Scientist: How does an antibody grip a mostly helical surface where charged side chains lie beside aromatic and aliphatic ones? The target is the tetratricopeptide protein TPR_4 from the Bacteroidota/Chlorobiota group, possibly a single domain of it.

Target: MDRLEQLLQFYREDPDDAFTRFALAQEYWKRGEVAQALHFFEELVRDHPDYVGTYYHLARLYRELGRTEDAVRTYRQGIEVARRVGDVKSLAELQDALMALELGEA

Starting antibody Fv: VH: QVQLVQSGAEVKKPGASVKVSCKASGYSELLNAIHWVRQAPGQGLEWMGWINMGDGDSNYAQKVQGRVTMTADTSTSTAYMDLRSLRSDDTAVYYCARPAYGDLGNVWGQGTTVTVSS VL: DIVMTQTPLSLSVTPGQPASISCKSSQSLVLTDDVTDLYWYLQKPGQPPQLLIYEVSNRVSGVPDRFSGSGSGTDFTLKISRVEAEDVGIYYCMQELEEPRTFGQGTKVEIK

The predicted pose of the binder on its target:
């Protein structure tokens, strides 16, 4: 069974599962389905704000779409969440990504 | 402005192979999926599969599974579609395309005519 | 595979008159409450296909407002309020809900 088909089956069985939404967003992005990828990532921020993995990837997608202010805001939100939940690795990755983005703008 | 430029027309005999290229301007590692679609003379559009130029992953339509290989060269921003064991019903115009970005639309190559005849 | 069925397969239209094309899918194209993966393409003579409408009803930038899409679930319609000479070509509906992505048979629109 194709990975997208498998993920859609899981989604229909449990639409609120954060991992499934995250995996769908990434799978759609891999296939160039940007609108669907964006939809699921934004849904995750709304419905699962403590799912730390969302912020790094969503900010990167915003950056690629030329939405730099949204990307900065998303990185900063992810940093705050990573601190609160104690995810030191995600914190470092988000901080590095934000710094790289801000230096590119300078 | 994104453009996809494809290689020229090909005439092949049954049993041969053809490799069509698709060079992308404005390539981005984050928006790098290329889809292939073909259209037989007087017929509709048939999706063949996609390649992700960033990681080399691909998926093929079952009808061409086993006969097609899609590859990419990131240094030249070029995607390739190699179709083997050609049959006369593979005669078609082959298009590469990048998926839509919402209201920005998608981008299609100009098409590559492949004729398979004895 | 999701089968896409278009009607009619051919239209001959007097310039300035409306045209309407139906597309039916063999199963629902709804992805989420907000997203239905139905798309409309136009292939003008001698050109590659070009996207007109994404996600049922949204016009691609630069597409004239005489083109409109509607529908839900399995039943979709493309309307051209006043057909012009540059609208000649073959119109396809396409689904992106699952792979293989599939197209309708096409509707040829010509001026009589």
């Amino acid at each position: 069974m194709d990975r997208l088909e498998q993920l859609l089956q899981f989604y229909r069985e449990d639409p609120d599962d954060a991992f499934t939404r995250f995996a769908l967003a990434q799978e759609y992005w891999k296939r160039g389905e940007v609108a669907q990828a964006l939809h699921f990532f934004e849904e995750l921020v709304r419905d699962h704000p403590d799912y730390v993995g969302t912020y790094y990837h969503l900010a990167r997608l915003y950056r690629e779409l030329g939405r730099t202010e949204d990307a900065v805001r998303t990185y900063r939100q992810g940093i705050e969440v990573a601190r609160r939940v104690g995810d030191v690795k995600s914190l470092a990755e988000l901080q590095d990504a934000l710094m790289a983005l801000e230096l590119g703008e300078a | 402005q994104v453009q996809l430029v494809q290689s020229g027309a090909e005439v092949k005999k049954p049993g041969a192979s053809v490799k069509v290229s698709c060079k992308a301007s404005g390539y981005s590692e984050l928006l790098n999926a290329i889809h292939w679609v073909r259209q037989a003379p007087g017929q509709g559009l048939e999706w063949m599969g996609w390649i992700n130029m960033g990681d080399g992953d691909s998926n093929y339509a079952q009808k061409v599974q086993g006969r097609v290989t899609m590859t990419a060269d990131t240094s030249t921003s070029t995607a390739y579609m190699d179709l083997r064991s050609l049959r006369s019903d593979d005669t078609a115009v082959y298009y590469c395309a990048r998926p839509a970005y919402g209201d920005l639309g998608n981008v299609w190559g100009q098409g590559t005519t492949v004729t398979v005849s004895s | 595979d999701i089968v896409m069925t278009q009607t009619p397969l051919s239209l001959s239209v007097t310039p300035g008159q409306p045209a309407s094309i139906s597309c039916k899918s063999s199963q629902s194209l709804v992805l989420t409450d907000d997203v239905t993966d139905l798309y409309w393409y136009l292939q003008k003579p001698g050109q590659p296909p070009q996207l007109l409408i994404y996600e049922v009803s949204n016009r691609v930038s630069g597409v004239p407002d005489r083109f409109s899409g509607s529908g839900s679930g399995t039943d979709f319609t493309l309307k051209i309020s006043r057909v012009e000479a540059e609208d000649v070509g073959i119109y396809y509906c396409m689904q992106e809900l699952e792979e293989p992505r599939t197209f309708g048979q096409g509707t040829k629109v010509e001026i009589k």

Colleague: It has to pair charges while covering nonpolar patches. All structures and binding effects here come from computation, not measurement. Numbering runs sequentially along each chain. Antibody residues are marked heavy or light, and the rest are the target's.

Scientist: Heavy L30 in CDR-H1 touches W29, R60 and E64, and its backbone hydrogen-bonds to W29. How would you characterise heavy L30F?

Colleague: Neutral: predicted binding is about the same, so the start remains the current lead. The phenylalanine keeps only E64, which heavy S28 and heavy L31 both let go. The contacts don't explain why this costs so little.

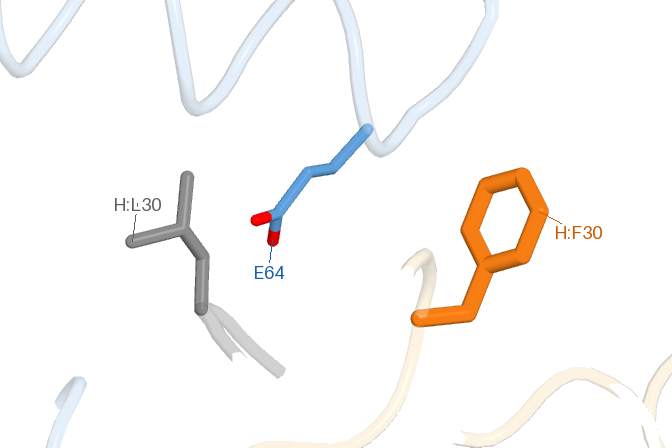
Heavy L30F near target E64, the old binder overlaid on the new pose, with the old side chain gray, the new one orange and target residues blue. Throughout, dashed lines are the polar contacts of just the one model drawn; the text counts only contacts that most of the models share.

Scientist: Heavy W50 in CDR-H2 lies against K30 and R31. What's the binding outcome of heavy W50Q?

Colleague: A large predicted reduction, and the mutant has no reliable placement on the target. The broad indole probably supports the long lysine and arginine side chains in a way glutamine cannot.

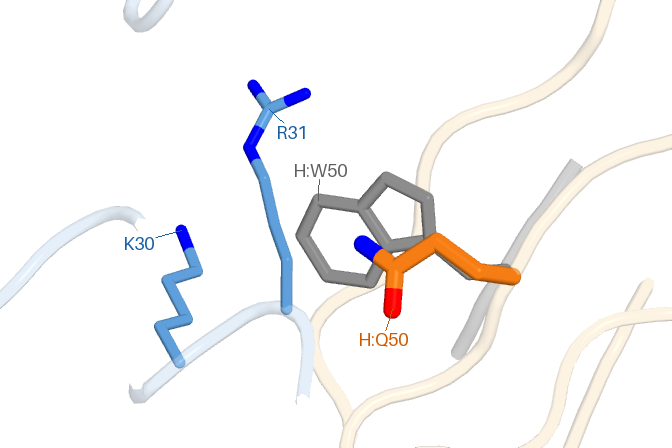
Heavy W50Q with target K30 and R31.

Scientist: Heavy N59 grazes D2 and R31, while light D37 in CDR-L1 hydrogen-bonds to Q36. What verdict would you give heavy N59Q + light D37H?

Colleague: Unfavourable; modelled binding goes down. The glutamine stays peripheral, and the histidine keeps the bond to Q36 while also resting against it. These contacts don't account for the decline, and neither swap can be singled out.

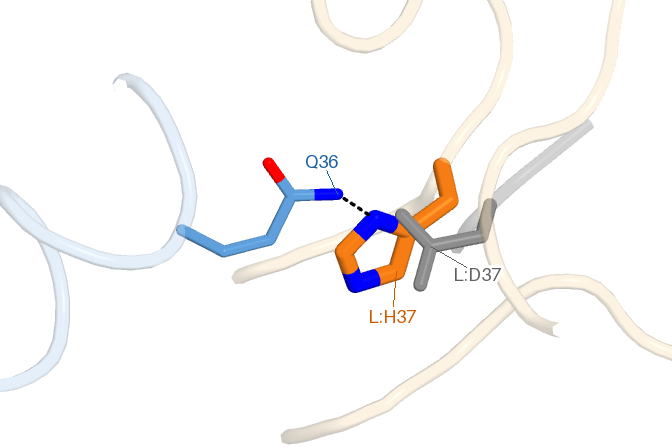
Light D37H with target Q36.

Scientist: Light L31 in CDR-L1 nestles against Y28, Q36 and F40, and heavy L30 meets W29, R60 and E64. Should I expect heavy L30T + light L31N to boost binding?

Colleague: No, expect a steep decline, with no dependable bound arrangement. Both leucines become more polar residues, plausibly weakening two nonpolar contacts at once, though their shares are unknown.

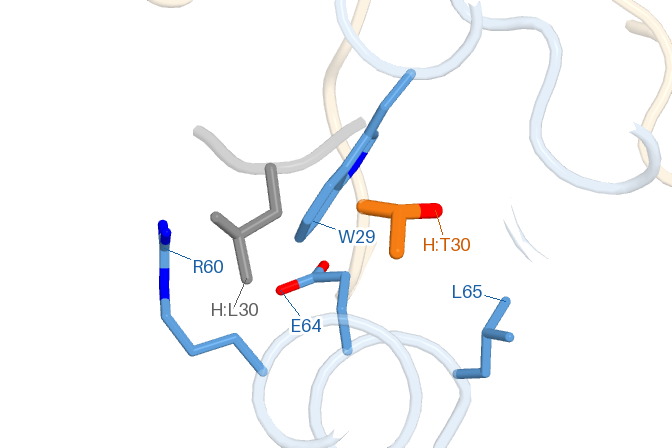
Heavy L30T overlaid on the earlier pose, with target W29, R60, E64 and L65.

Scientist: Heavy D57 in CDR-H2 lies along K30 and forms a salt bridge with it. Light L31 still covers Y28, Q36 and F40. Should I prioritize heavy D57L + light L31A?

Colleague: No, deprioritize it; predicted binding falls sharply, and the pose is uncertain. Leucine cannot pair with the lysine's charge, and alanine is probably too short to cover the aromatic rings. Either loss could be responsible.

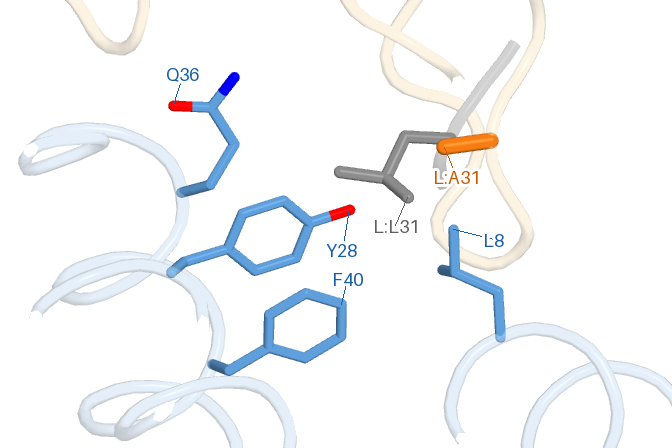
Light L31A overlaid on the earlier pose, with target L8, Y28, Q36 and F40.

Scientist: Light D33 in CDR-L1 makes no consistent contact with the target. Characterise the effect of light D33P.

Colleague: Favourable: computed binding improves, and this mutant becomes the current lead. The proline only brushes Y11, so direct contact explains little. It may stiffen the loop in a useful shape, or removing the charge may help.

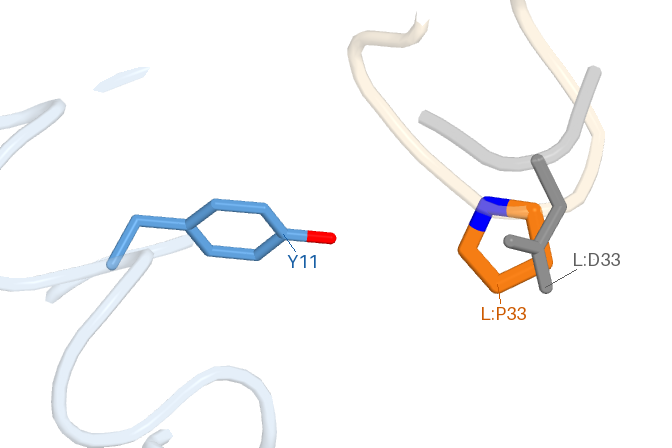
Light D33P with target Y11.

Scientist: In that same loop, light V35 touches H39, and light D37 leans on Q36 and hydrogen-bonds to it. What's the outcome of light V35M + light D37V?

Colleague: A predicted improvement, so both join the proline in the current lead. Methionine reaches across A35, Q36 and H39, while valine stays against Q36 without the bond. Elsewhere, heavy Y101 gains contact with L38 and a hydrogen bond to R67, heavy W50 picks up K30, and heavy D55 loses its salt bridge to K30. Broader nonpolar coverage of the helix may explain the gain, but the credit belongs to the pair.

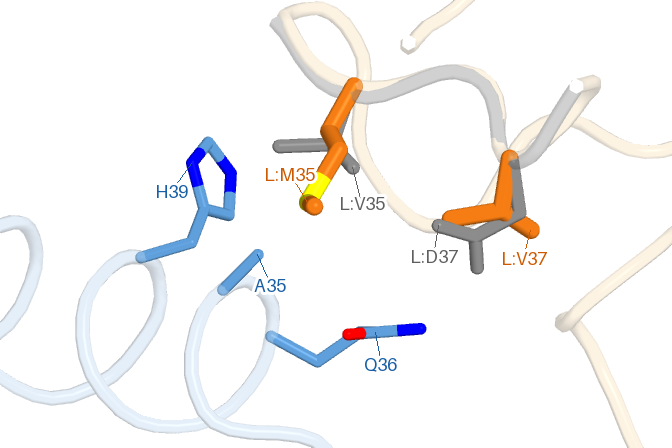
Light V35M + light D37V with target A35, Q36 and H39.

Scientist: Heavy D57 pairs with K30. Light T32 now contacts Y11, H39 and F40 and hydrogen-bonds to H39. What's your verdict on heavy D57K + light T32A?

Colleague: Strongly unfavourable; predicted binding goes far down. The new lysine puts a positive charge beside K30, and alanine retains only a touch on H39. Light D34 also loses a salt bridge to R46, and light E96 a backbone hydrogen bond to Q36. Repulsion and lost packing may both contribute.

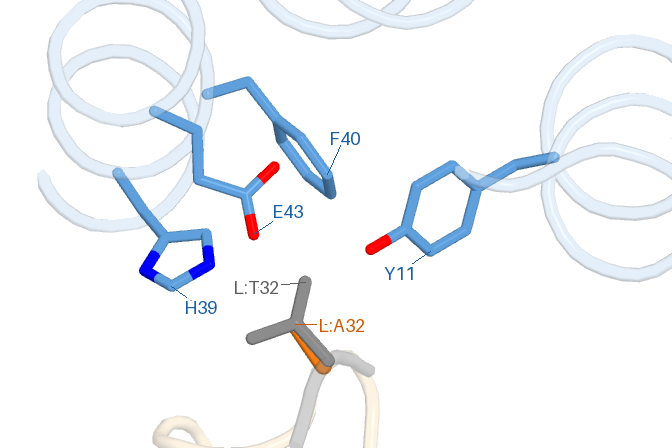
Light T32A with target Y11, H39, F40 and E43.

Scientist: Heavy D55 in CDR-H2 only skims K30 in the current lead. Should I expect a boost from heavy D55W?

Colleague: No, expect a decline. The tryptophan does settle against K30, so the contacts offer no clear reason. Perhaps so large a ring is awkward to accommodate in this loop.

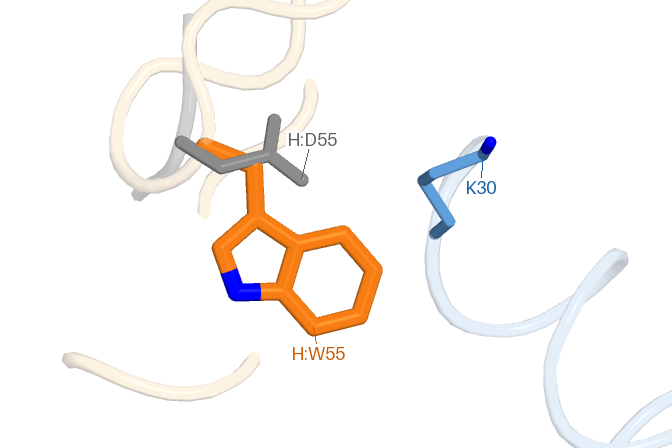
Heavy D55W with target K30.

Scientist: Light D34 forms a salt bridge with R46 while sitting near the like-charged E43, and light Y39 scarcely reaches Q36. Should I prioritize light D34Y + light Y39F?

Colleague: No; modelled binding falls. The new tyrosine merely grazes H39, E43 and R46, and the phenylalanine has no lasting contact. Heavy D55 regains its bridge to K30, but heavy W50 loses K30, heavy Y101 its bond to R67, and light E99 its packing against R31. Losing the R46 pairing is a plausible cause, though it isn't isolated.

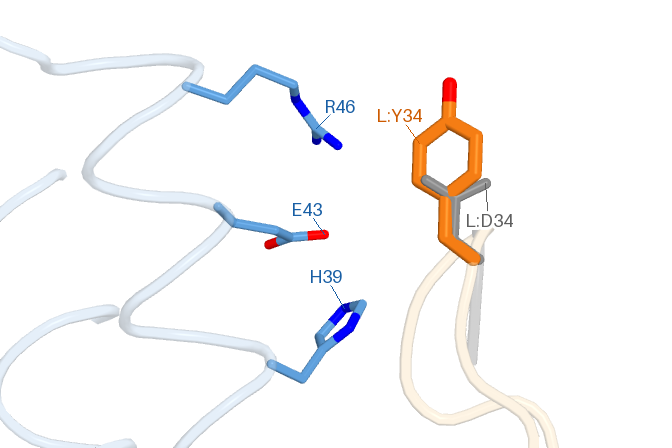
Light D34Y with target H39, E43 and R46.

Scientist: Heavy N52 in CDR-H2 hydrogen-bonds to the backbone of K30. Heavy Y101 in CDR-H3 covers V34, A35, L38 and L65 and bonds to R67. Characterise heavy N52R + heavy Y101I.

Colleague: Unfavourable: predicted binding suffers. Arginine lies against K30 without the backbone bond, and isoleucine keeps only V34 and L65. A short amide may suit that backbone better than a long cation, but this mutant can't separate the swaps.

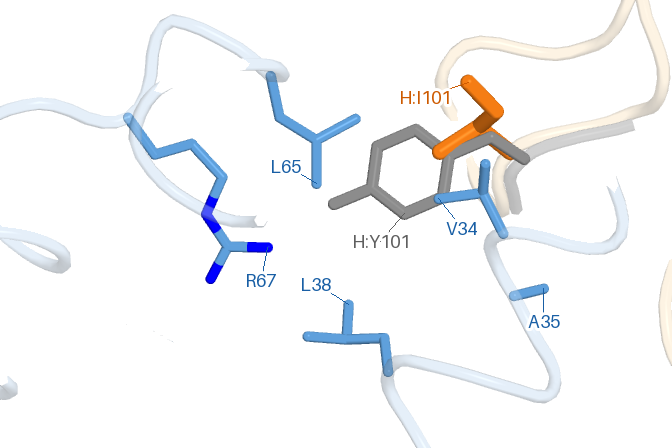
Heavy Y101I with target V34, A35, L38, L65 and R67.

Scientist: Heavy D55 is just within reach of K30, as heavy N59 is of D2 and R31. What's the outcome of heavy D55G + heavy N59L?

Colleague: A reduction in computed binding. Glycine makes no stable contact, and leucine stays marginal. Heavy L31 gains L65, while light E99 comes near the like-charged E33. Glycine might loosen CDR-H2, but the contacts leave the cause open.

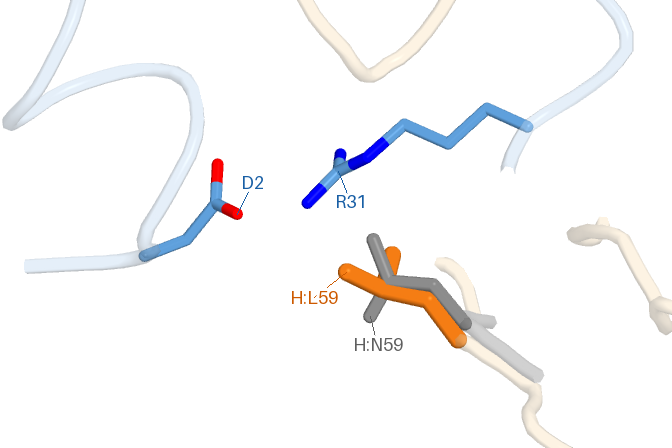
Heavy N59L with target D2 and R31.

Scientist: Light R101 in CDR-L3 forms a salt bridge with E33, and heavy Y101 still meets V34, A35, L38, L65 and R67. What verdict would you give heavy Y101I + light R101H?

Colleague: Favourable; predicted binding goes up, and both swaps enter the current lead. Isoleucine again touches V34 and L65, and histidine hydrogen-bonds to E33. Light E99 approaches E33, and light E96 loses its backbone bond to Q36, so the contacts don't readily explain the gain. Since heavy Y101I appears in both a loss and a gain, its partner probably matters, and compact histidine may fit beside E33 better than arginine.

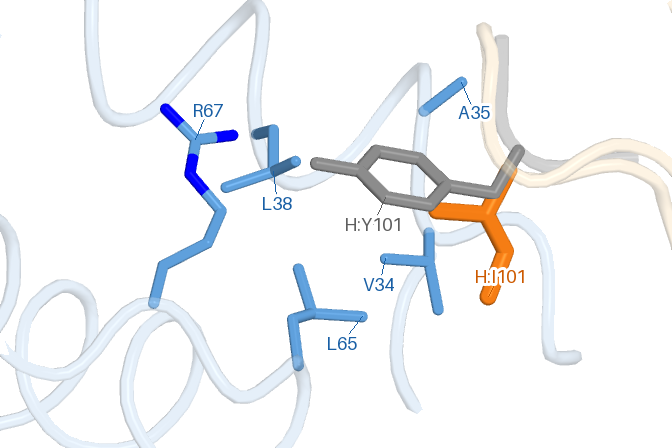
Heavy Y101I in this mutant, with target V34, A35, L38, L65 and R67.

Scientist: In this lead, heavy D55 again forms a salt bridge with K30. Should I expect heavy D55R to boost binding?

Colleague: No, expect little change, so the aspartate stays. Arginine rests against K30 despite their like charges. Light V37 loses its contact with Q36 and light E96 a hydrogen bond there, while light E99 leaves E33. That salt bridge comes and goes between mutants, so it probably contributes little.

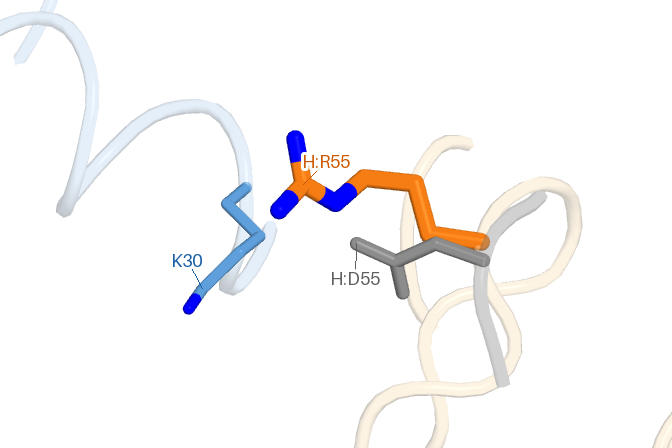
Heavy D55R with target K30.

Scientist: Heavy D57 still has its packing and salt bridge with K30. Should I prioritize heavy D57E?

Colleague: No particular reason; modelled binding is essentially unchanged, and the current lead stands. Glutamate preserves both interactions but nears the acidic E27. Heavy E29 gains contact with E64, heavy L30 with L65, and heavy N32 bonds to the backbone of W29. Those gains may offset the repulsion, or either acid may simply suffice.

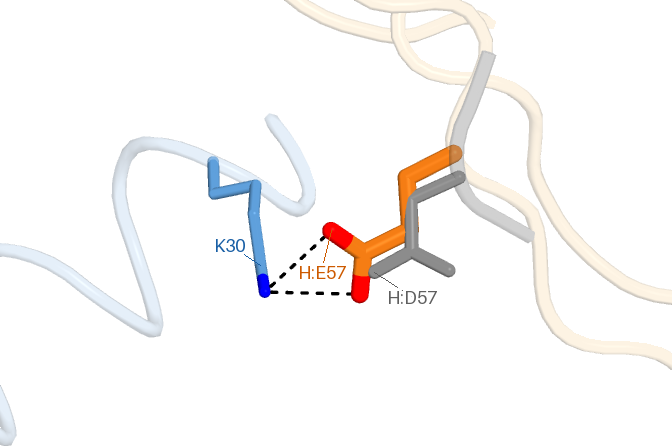
Heavy D57E with target K30.

Scientist: Heavy L30 retains W29, R60 and E64, including its backbone bond to W29. Characterise heavy L30I.

Colleague: Neutral: predicted binding is about level, and the leucine stays. Isoleucine touches only E64, and heavy S28 loses its bond there. As with phenylalanine, this suggests that another sizeable hydrophobic residue can serve without the same contacts.

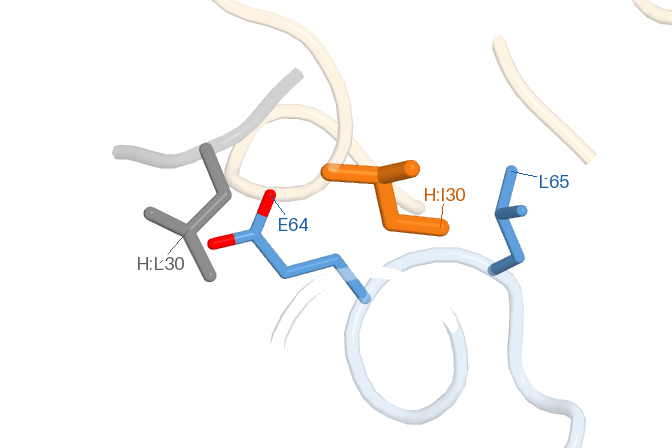
Heavy L30I near target E64 and L65, the old binder overlaid on the new pose.

Scientist: Which mutant ranks highest overall?

Colleague: The one carrying heavy Y101I + light D33P + light V35M + light D37V + light R101H. It is predicted to bind far better than the start, with a confidently modelled interface.

Its sequence: VH: QVQLVQSGAEVKKPGASVKVSCKASGYSELLNAIHWVRQAPGQGLEWMGWINMGDGDSNYAQKVQGRVTMTADTSTSTAYMDLRSLRSDDTAVYYCARPAIGDLGNVWGQGTTVTVSS VL: DIVMTQTPLSLSVTPGQPASISCKSSQSLVLTPDMTVLYWYLQKPGQPPQLLIYEVSNRVSGVPDRFSGSGSGTDFTLKISRVEAEDVGIYYCMQELEEPHTFGQGTKVEIK

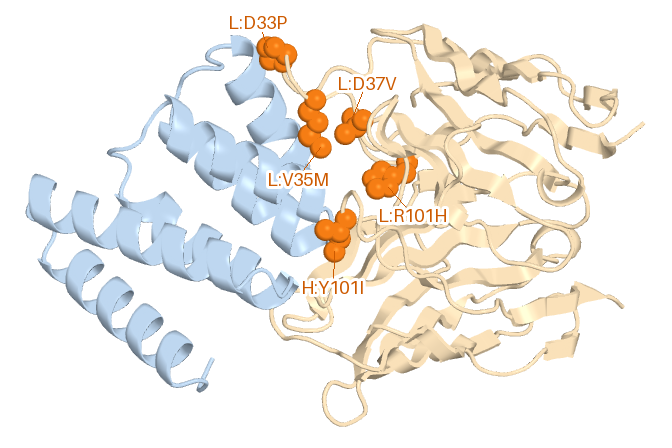
The whole final complex, with the target pale blue, the binder pale orange and side chains that differ from the start as orange spheres.

Scientist: What does this target want from a binder?

Colleague: Around K30 and R31, the predictions favor a broad aromatic at heavy W50. Paired swaps also support an acid at heavy 57 and the short hydrogen-bonding amide of heavy N52. Along Q36, H39 and F40, they favor a largely nonpolar CDR-L1, with light L31, light P33, and light M35 together with light V37, while light T32 bonds to H39 and light D34 pairs with R46. Heavy I101 against V34 and L65 is favored in combination with light H101 at E33.

Heavy 30 accepts leucine, isoleucine or phenylalanine, and heavy 55 takes aspartate or arginine but fares worse with tryptophan. The predictions argue against glutamine at heavy 50 and, with the caution that these swaps come in pairs, against a small or polar residue at light 31 or removing the negative charge at heavy 57.